Scientist: The target is a bacterial PKD domain-containing protein, and the site is a face of its beta strands with the adjoining loops. The binder is a 74-residue minibinder.

Target sequence: MPGKVEILAIPRKGMGPMDVQFEAIVTELQGTIRFRWHFGDGEESCDKVPPPHLYQAGQYSVVLEAVDVSGRRYTASIGIDAASPG

Starting binder: DSYKVYAERIELPESDKLVYVVLRIDYDKNGNVIDASVSMFKSEKNMRKLLEMLGFRIVRVEEIDGDLRYELVN

Predicted complex (target, then binder):
Amino acid sequence: MPGKVEILAIPRKGMGPMDVQFEAIVTELQGTIRFRWHFGDGEESCDKVPPPHLYQAGQYSVVLEAVDVSGRRYTASIGIDAASPG
Amino acid sequence: DSYKVYAERIELPESDKLVYVVLRIDYDKNGNVIDASVSMFKSEKNMRKLLEMLGFRIVRVEEIDGDLRYELVN
Repeated sequence: MPGKVEILAIPRKGMGPMDVQFEAIVTELQGTIRFRWHFGDGEESCDKVPPPHLYQAGQYSVVLEAVDVSGRRYTASIGIDAASPG
Repeated sequence: DSYKVYAERIELPESDKLVYVVLRIDYDKNGNVIDASVSMFKSEKNMRKLLEMLGFRIVRVEEIDGDLRYELVN
């Protein structure tokens, strides 16, 4: 079975400003995995589990990249919606 | 110092799985995050046990794009 990554985000919708915790869900990957998060607001992280990310009101596309020991690349994306008050 | 607790059921469509998640974020007096922890469960029952141990009750469940958000009081 091919390997894959998925993004778990909690919460992914709410009122801005909003703290979001991300987790990488990895299936059928072997060896040490290197991660890179693109949070959609210009910020990045190489942590597997980054600290909670504070989003201002807005809509963001988050991209997770993972590279296995063989150099294969895996990607996943998720939308974050931090609504404006009123 | 303060903290917030979030509880959700999240659907992982690529894996065709549901995961129950409790997030706790601890803040200092200035509102900076000083700690965060995530607990994951395969069952709502085990998530509810953790929430009870933390002193929370679920008062409402909201569906958000296929995920469930559990509103909590303590």

Colleague: All structures and binding outcomes here are computed predictions, with nothing measured. Initially, the binder's strands cover target Leu8, Ile10, Ile25 and Pro52, while polar contacts reach target Lys4, Glu6, Arg12, Lys13 and Asp19. This is our working design until a variant outperforms it.

Scientist: Does Y6H+P13Y+V19M help or harm binding?

Colleague: It harms predicted binding greatly. Binder Tyr6 originally rests on target Ile10, while binder Pro13 and Val19 only graze the target. The variant has no reliable placement, so the responsible mutation is unclear.

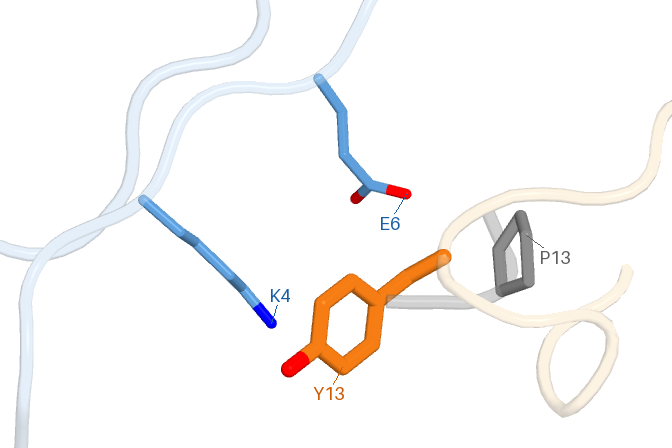
P13Y near target Lys4 and Glu6, with the old side chain gray, the new one orange and target residues blue. These views use one predicted model apiece and draw its polar contacts as dashes; some don't hold up in repeat predictions, and the text doesn't count them.

Scientist: Is V21F+V33A+A36I a stronger binder than the working design?

Colleague: No, it is predicted to be much weaker, with no dependable pose. Binder Val21 normally covers target Leu8 and Ile10, and binder Val33 and Ala36 meet target Pro52. Resizing all three may spoil the fit.

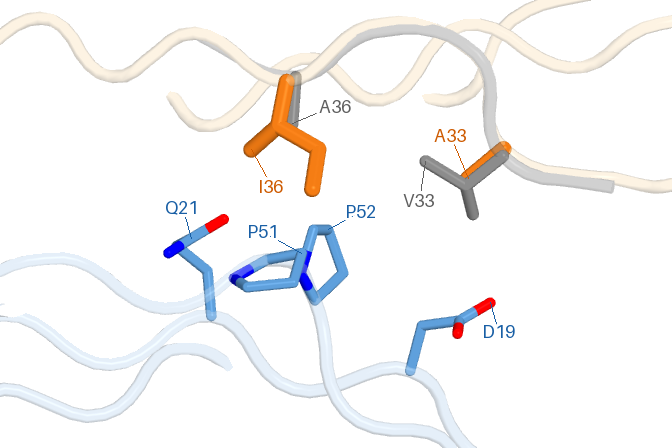
A36I and V33A overlaid on the earlier pose, near target Gln21 and Pro52.

Scientist: Would I10R+L12A+I64A bind better or worse?

Colleague: Far worse, in the prediction. Binder Ile10, Leu12 and Ile64 lie against target Leu8, Ile25 and Lys13, respectively. The new contacts are uncertain, but adding charge and trimming side chains plausibly sacrifices hydrophobic packing.

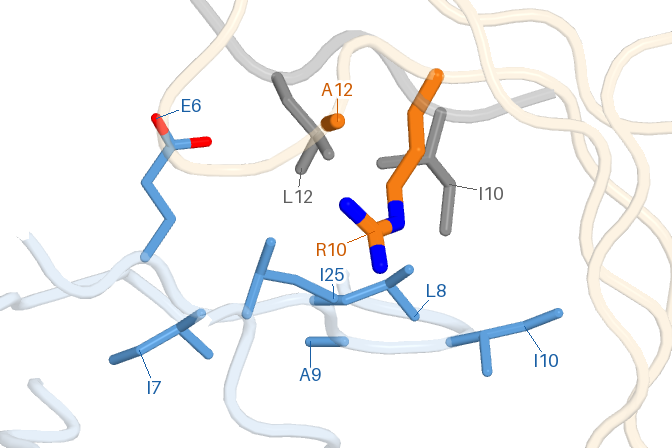
I10R and L12A overlaid on the earlier pose, near target Leu8 and Ile25.

Scientist: Is E8Y+I64E a gain, a loss or neutral?

Colleague: A predicted loss. Binder Tyr8 touches target Ile10 and Pro11 as glutamate does, but binder Glu64 only brushes target Lys13, where isoleucine packs. Despite gains elsewhere, binder Tyr6 and Leu12 also lose their hold on target Ile10 and Ile25.

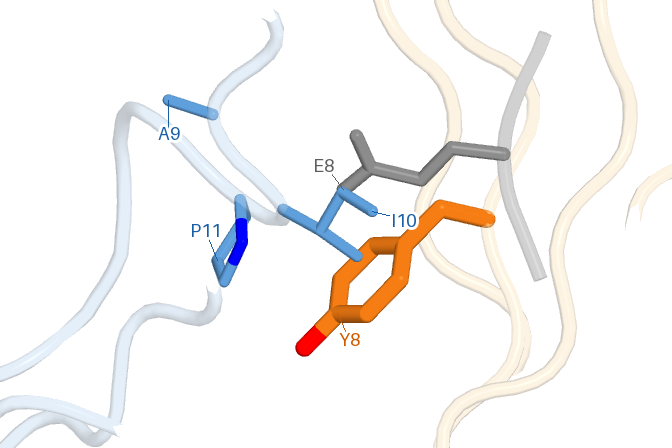
E8Y beside target Ala9, Ile10 and Pro11.

Scientist: What does E8L+I10M+V38I do to binding?

Colleague: It severely impairs modelled binding. The original strand residues contact target Leu8, Ile10, Pro11 and Gln21. Without a trustworthy pose for the variant, contacts cannot explain the drop.

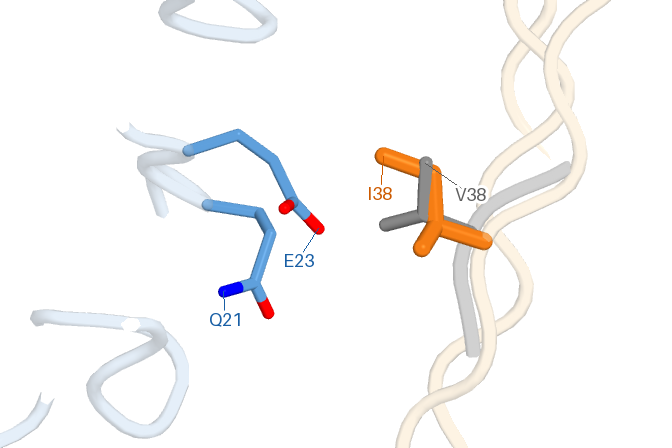
V38I overlaid on the earlier pose, near target Gln21 and Glu23.

Scientist: Does V33P+I64L tighten or loosen the complex?

Colleague: It loosens the modelled complex and leaves its arrangement uncertain. Binder Val33 and Ile64 normally meet target Pro52 and Lys13. Both replacements are nonpolar, so shape or backbone geometry may matter.

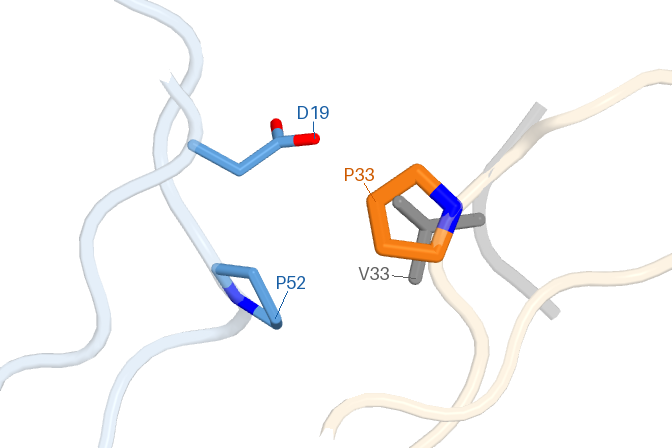
V33P near target Asp19 and Pro52.

Scientist: Tell me whether Y6R+E8G helps or harms.

Colleague: It does considerable predicted harm, and no clear pose emerges. Both original residues, on the binder's first strand, cover target Ile10. Arginine may suit that nonpolar surface poorly, and glycine can destabilize a strand.

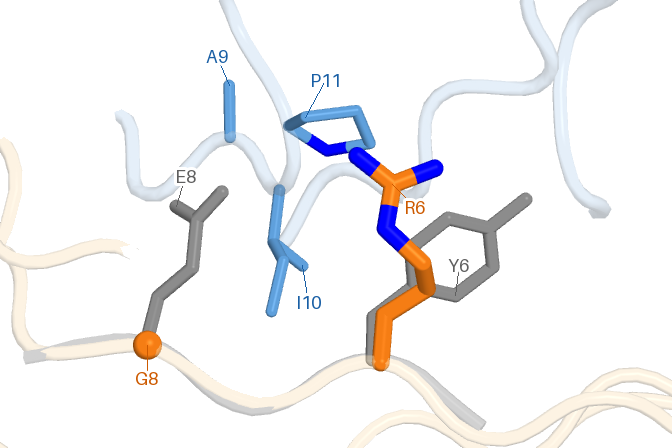
Y6R and E8G overlaid on the earlier pose, near target Ile10 and Pro11.

Scientist: Is I25A+V38A+I64L stronger than the working design?

Colleague: No, it is computed to be far weaker and cannot be placed reliably. Binder Ile25 and Val38 reach target Pro52 and Gln21, and alanines may be too short to do so.

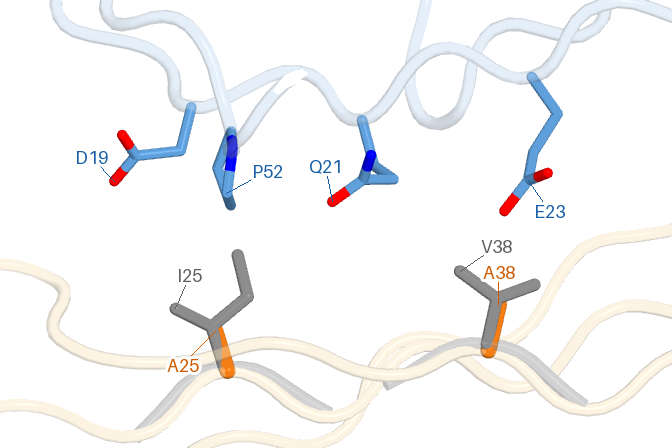
V38A and I25A overlaid on the earlier pose, near target Gln21 and Pro52.

Scientist: Would I25R+Y27S fare better or worse?

Colleague: Much worse, by prediction, with its docking unresolved. Arginine puts charge where binder Ile25 meets target Pro52, and serine probably cannot reproduce binder Tyr27's hydrogen bond to target Asp19.

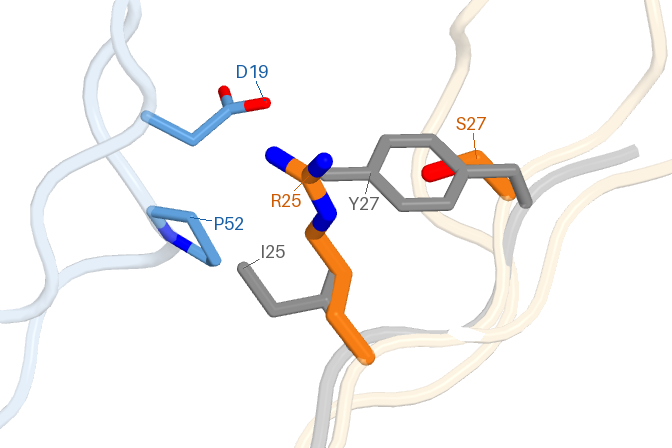
I25R and Y27S overlaid on the earlier pose, near target Asp19 and Pro52.

Scientist: How would you label D65W+R69Q: gain, loss or neutral?

Colleague: A predicted gain, and it becomes the working design. Binder Asp65's salt bridge to target Lys13 and backbone hydrogen bond to target Arg12 disappear. Instead, tryptophan spreads from that loop across target Arg12, Gly79 and Asp81. Binder Gln69 preserves the hydrogen bond to target Lys13's backbone. The broad ring plausibly helps, though neither mutation is isolated.

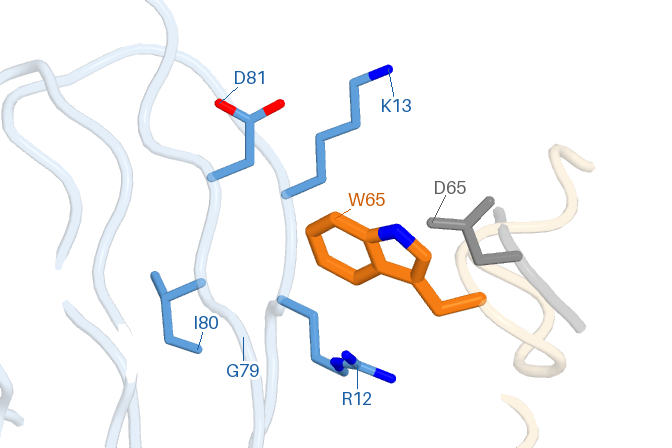
D65W among target Arg12, Lys13, Gly79 and Asp81.

Scientist: Explain what E14R+A36S+M40K does.

Colleague: It greatly enhances predicted binding and is carried forward. Binder Arg14, in a loop, gives up glutamate's salt bridge to target Lys4 but adds hydrogen bonds to the backbones of target Val5 and Thr75. On the binder's third strand, Ser36 adds a hydrogen bond to target Gln21, and Lys40 trades methionine's contact with target Leu8 for a salt bridge to target Glu23. Any of these polar pairings could contribute.

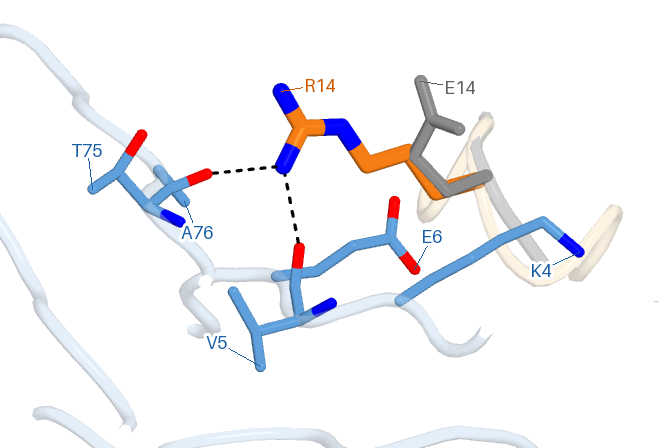
E14R near target Lys4, Val5, Glu6 and Thr75.

Scientist: Does L12R+L23K make the complex tighter or looser?

Colleague: Far looser in the model, with no settled pose. Binder Leu12 normally lies on target Glu6 and Ile25, and binder Leu23 on target Ile10 and Gln21. Burying charges against those isoleucines is probably costly.

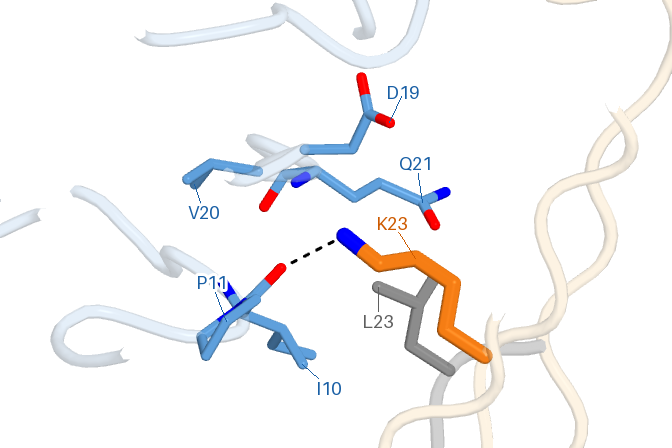
L23K near target Ile10, Asp19 and Gln21.

Scientist: Does R14E+V19I+Q69E help or harm?

Colleague: It harms predicted binding. Binder Glu14 stays against target Lys4 and Glu6 but loses the bonds to target Val5 and Thr75. Binder Glu69 loses its bond to target Lys13, and binder Ile19 makes no lasting contact. Glutamate cannot donate hydrogen bonds to backbone carbonyls, which may explain the decline.

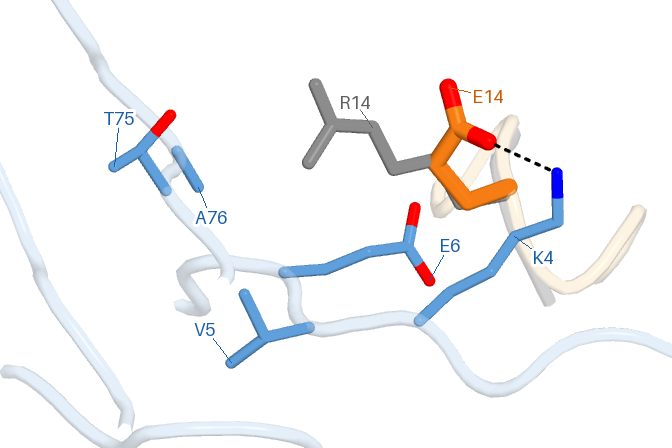
R14E near target Val5, Glu6 and Thr75.

Scientist: Is R14D+D67A+Q69L a stronger binder?

Colleague: No, it is expected to be much weaker. Its pose is uncertain, but the mutations remove side chains that bond to the target's backbone, along with binder Asp67's charge, which pairs with target Arg12.

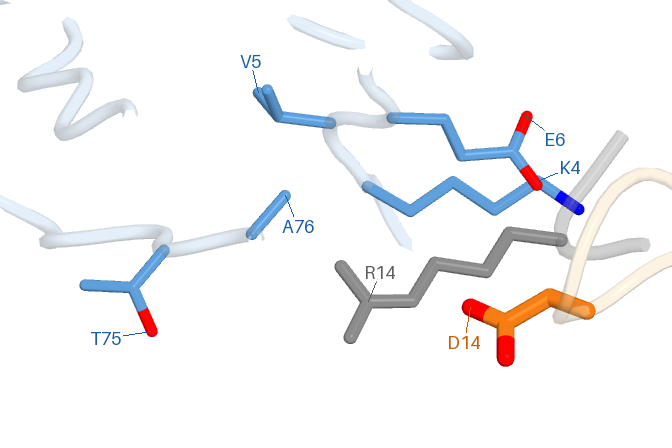
R14D near target Lys4, Glu6 and Thr75.

Scientist: Would E8Y+I10E+W65D bind better or worse?

Colleague: Far worse in the model, with no convincing placement. Binder Glu8 normally meets target Ile10. Besides altering that position, the variant puts charge where binder Ile10 covers target Leu8 and removes the ring lying on target Arg12 and Asp81. Each could hurt.

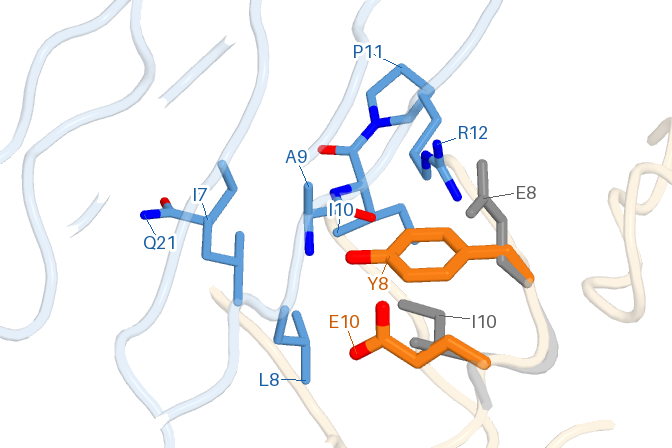
E8Y and I10E overlaid on the earlier pose, near target Leu8, Ile10 and Pro11.

Scientist: Is P13S+R14L+V33A a gain, a loss or neutral?

Colleague: A large predicted loss. Binder Ser13 gains a hydrogen bond to target Ile7's backbone, but binder Leu14 lacks arginine's hydrogen bonds, and binder position 33 shifts from target Pro52 to Val49. The new bond apparently cannot compensate.

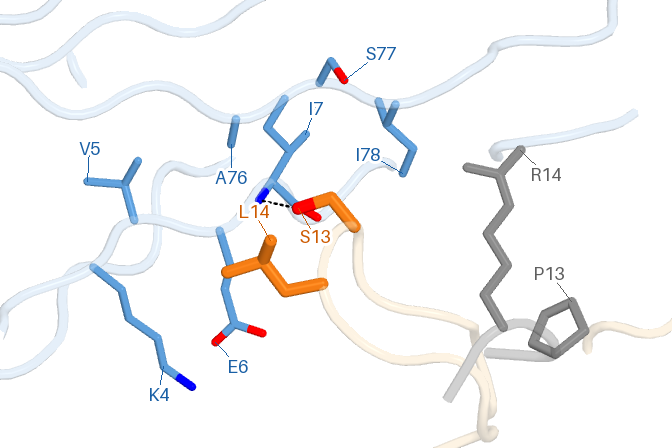
R14L and P13S near target Lys4, Glu6 and Ile7, with the old binder overlaid on the new pose.

Scientist: What effect does L23M+K40R have?

Colleague: It impairs computed binding. Binder Met23 still touches target Ile10 and Gln21, binder Arg40 keeps the salt bridge to target Glu23, and contacts appear elsewhere. The contacts don't explain this result.

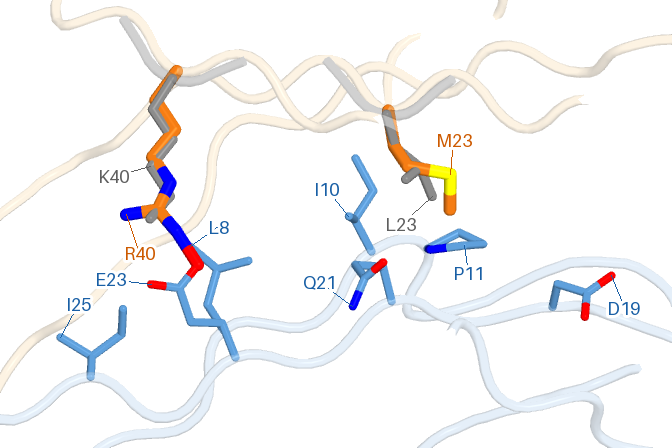
L23M and K40R near target Ile10, Gln21 and Glu23.

Scientist: Does V19L+L23F tighten or loosen the complex?

Colleague: It tightens the modelled complex and is kept. Binder Phe23 retains leucine's contacts with target Ile10 and Gln21 and also reaches target Pro11 and Pro52, although binder Ser36 loses its contacts. Binder Leu19, like valine, only skims target Leu8. Wider aromatic packing is a plausible cause, but the mutations come together.

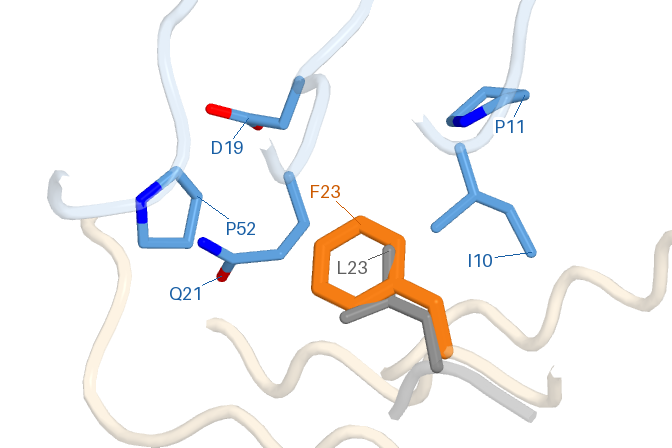
L23F among target Ile10, Pro11, Gln21 and Pro52.

Scientist: Which design is best overall?

Colleague: The one carrying E14R+V19L+L23F+A36S+M40K+D65W+R69Q. It is predicted to bind far better than the start, with a confidently modelled interface.

Final binder: DSYKVYAERIELPRSDKLLYVVFRIDYDKNGNVIDSSVSKFKSEKNMRKLLEMLGFRIVRVEEIWGDLQYELVN

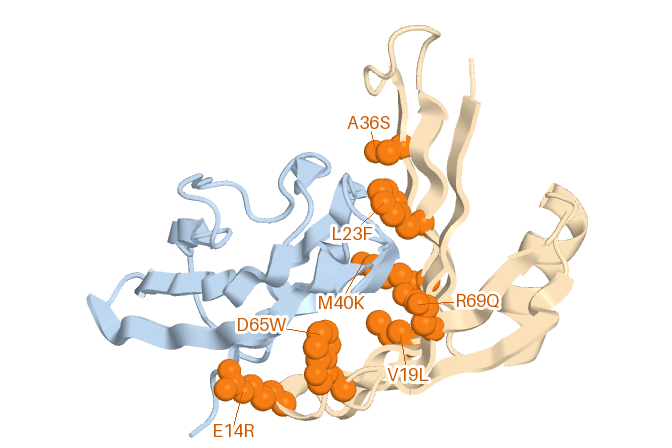
The final complex, with the target pale blue, the binder pale orange and side chains that differ from the start as orange spheres.

Scientist: What does this target want from a binder?

Colleague: The predictions favor a largely hydrophobic centre. Binder Tyr6, Ile10, Leu12, Val21, Phe23 and Ile25 cover target Leu8, Ile10, Pro11, Ile25 and Pro52, while binder Trp65 adds an aromatic surface over target Arg12 and Asp81.

Around that centre, they favor hydrogen-bond donors for the target's backbone, as binder Arg14 and Gln69 provide, and binder Tyr27 for target Asp19. They also favor matched charges: binder Lys40, Glu62 and Asp67 opposite target Glu23, Lys13 and Arg12.

They disfavor variants that put charge into the centre, shorten its side chains to alanine, or replace binder Arg14 with an acid or leucine. Because the mutations come in groups, each single-position preference remains an inference.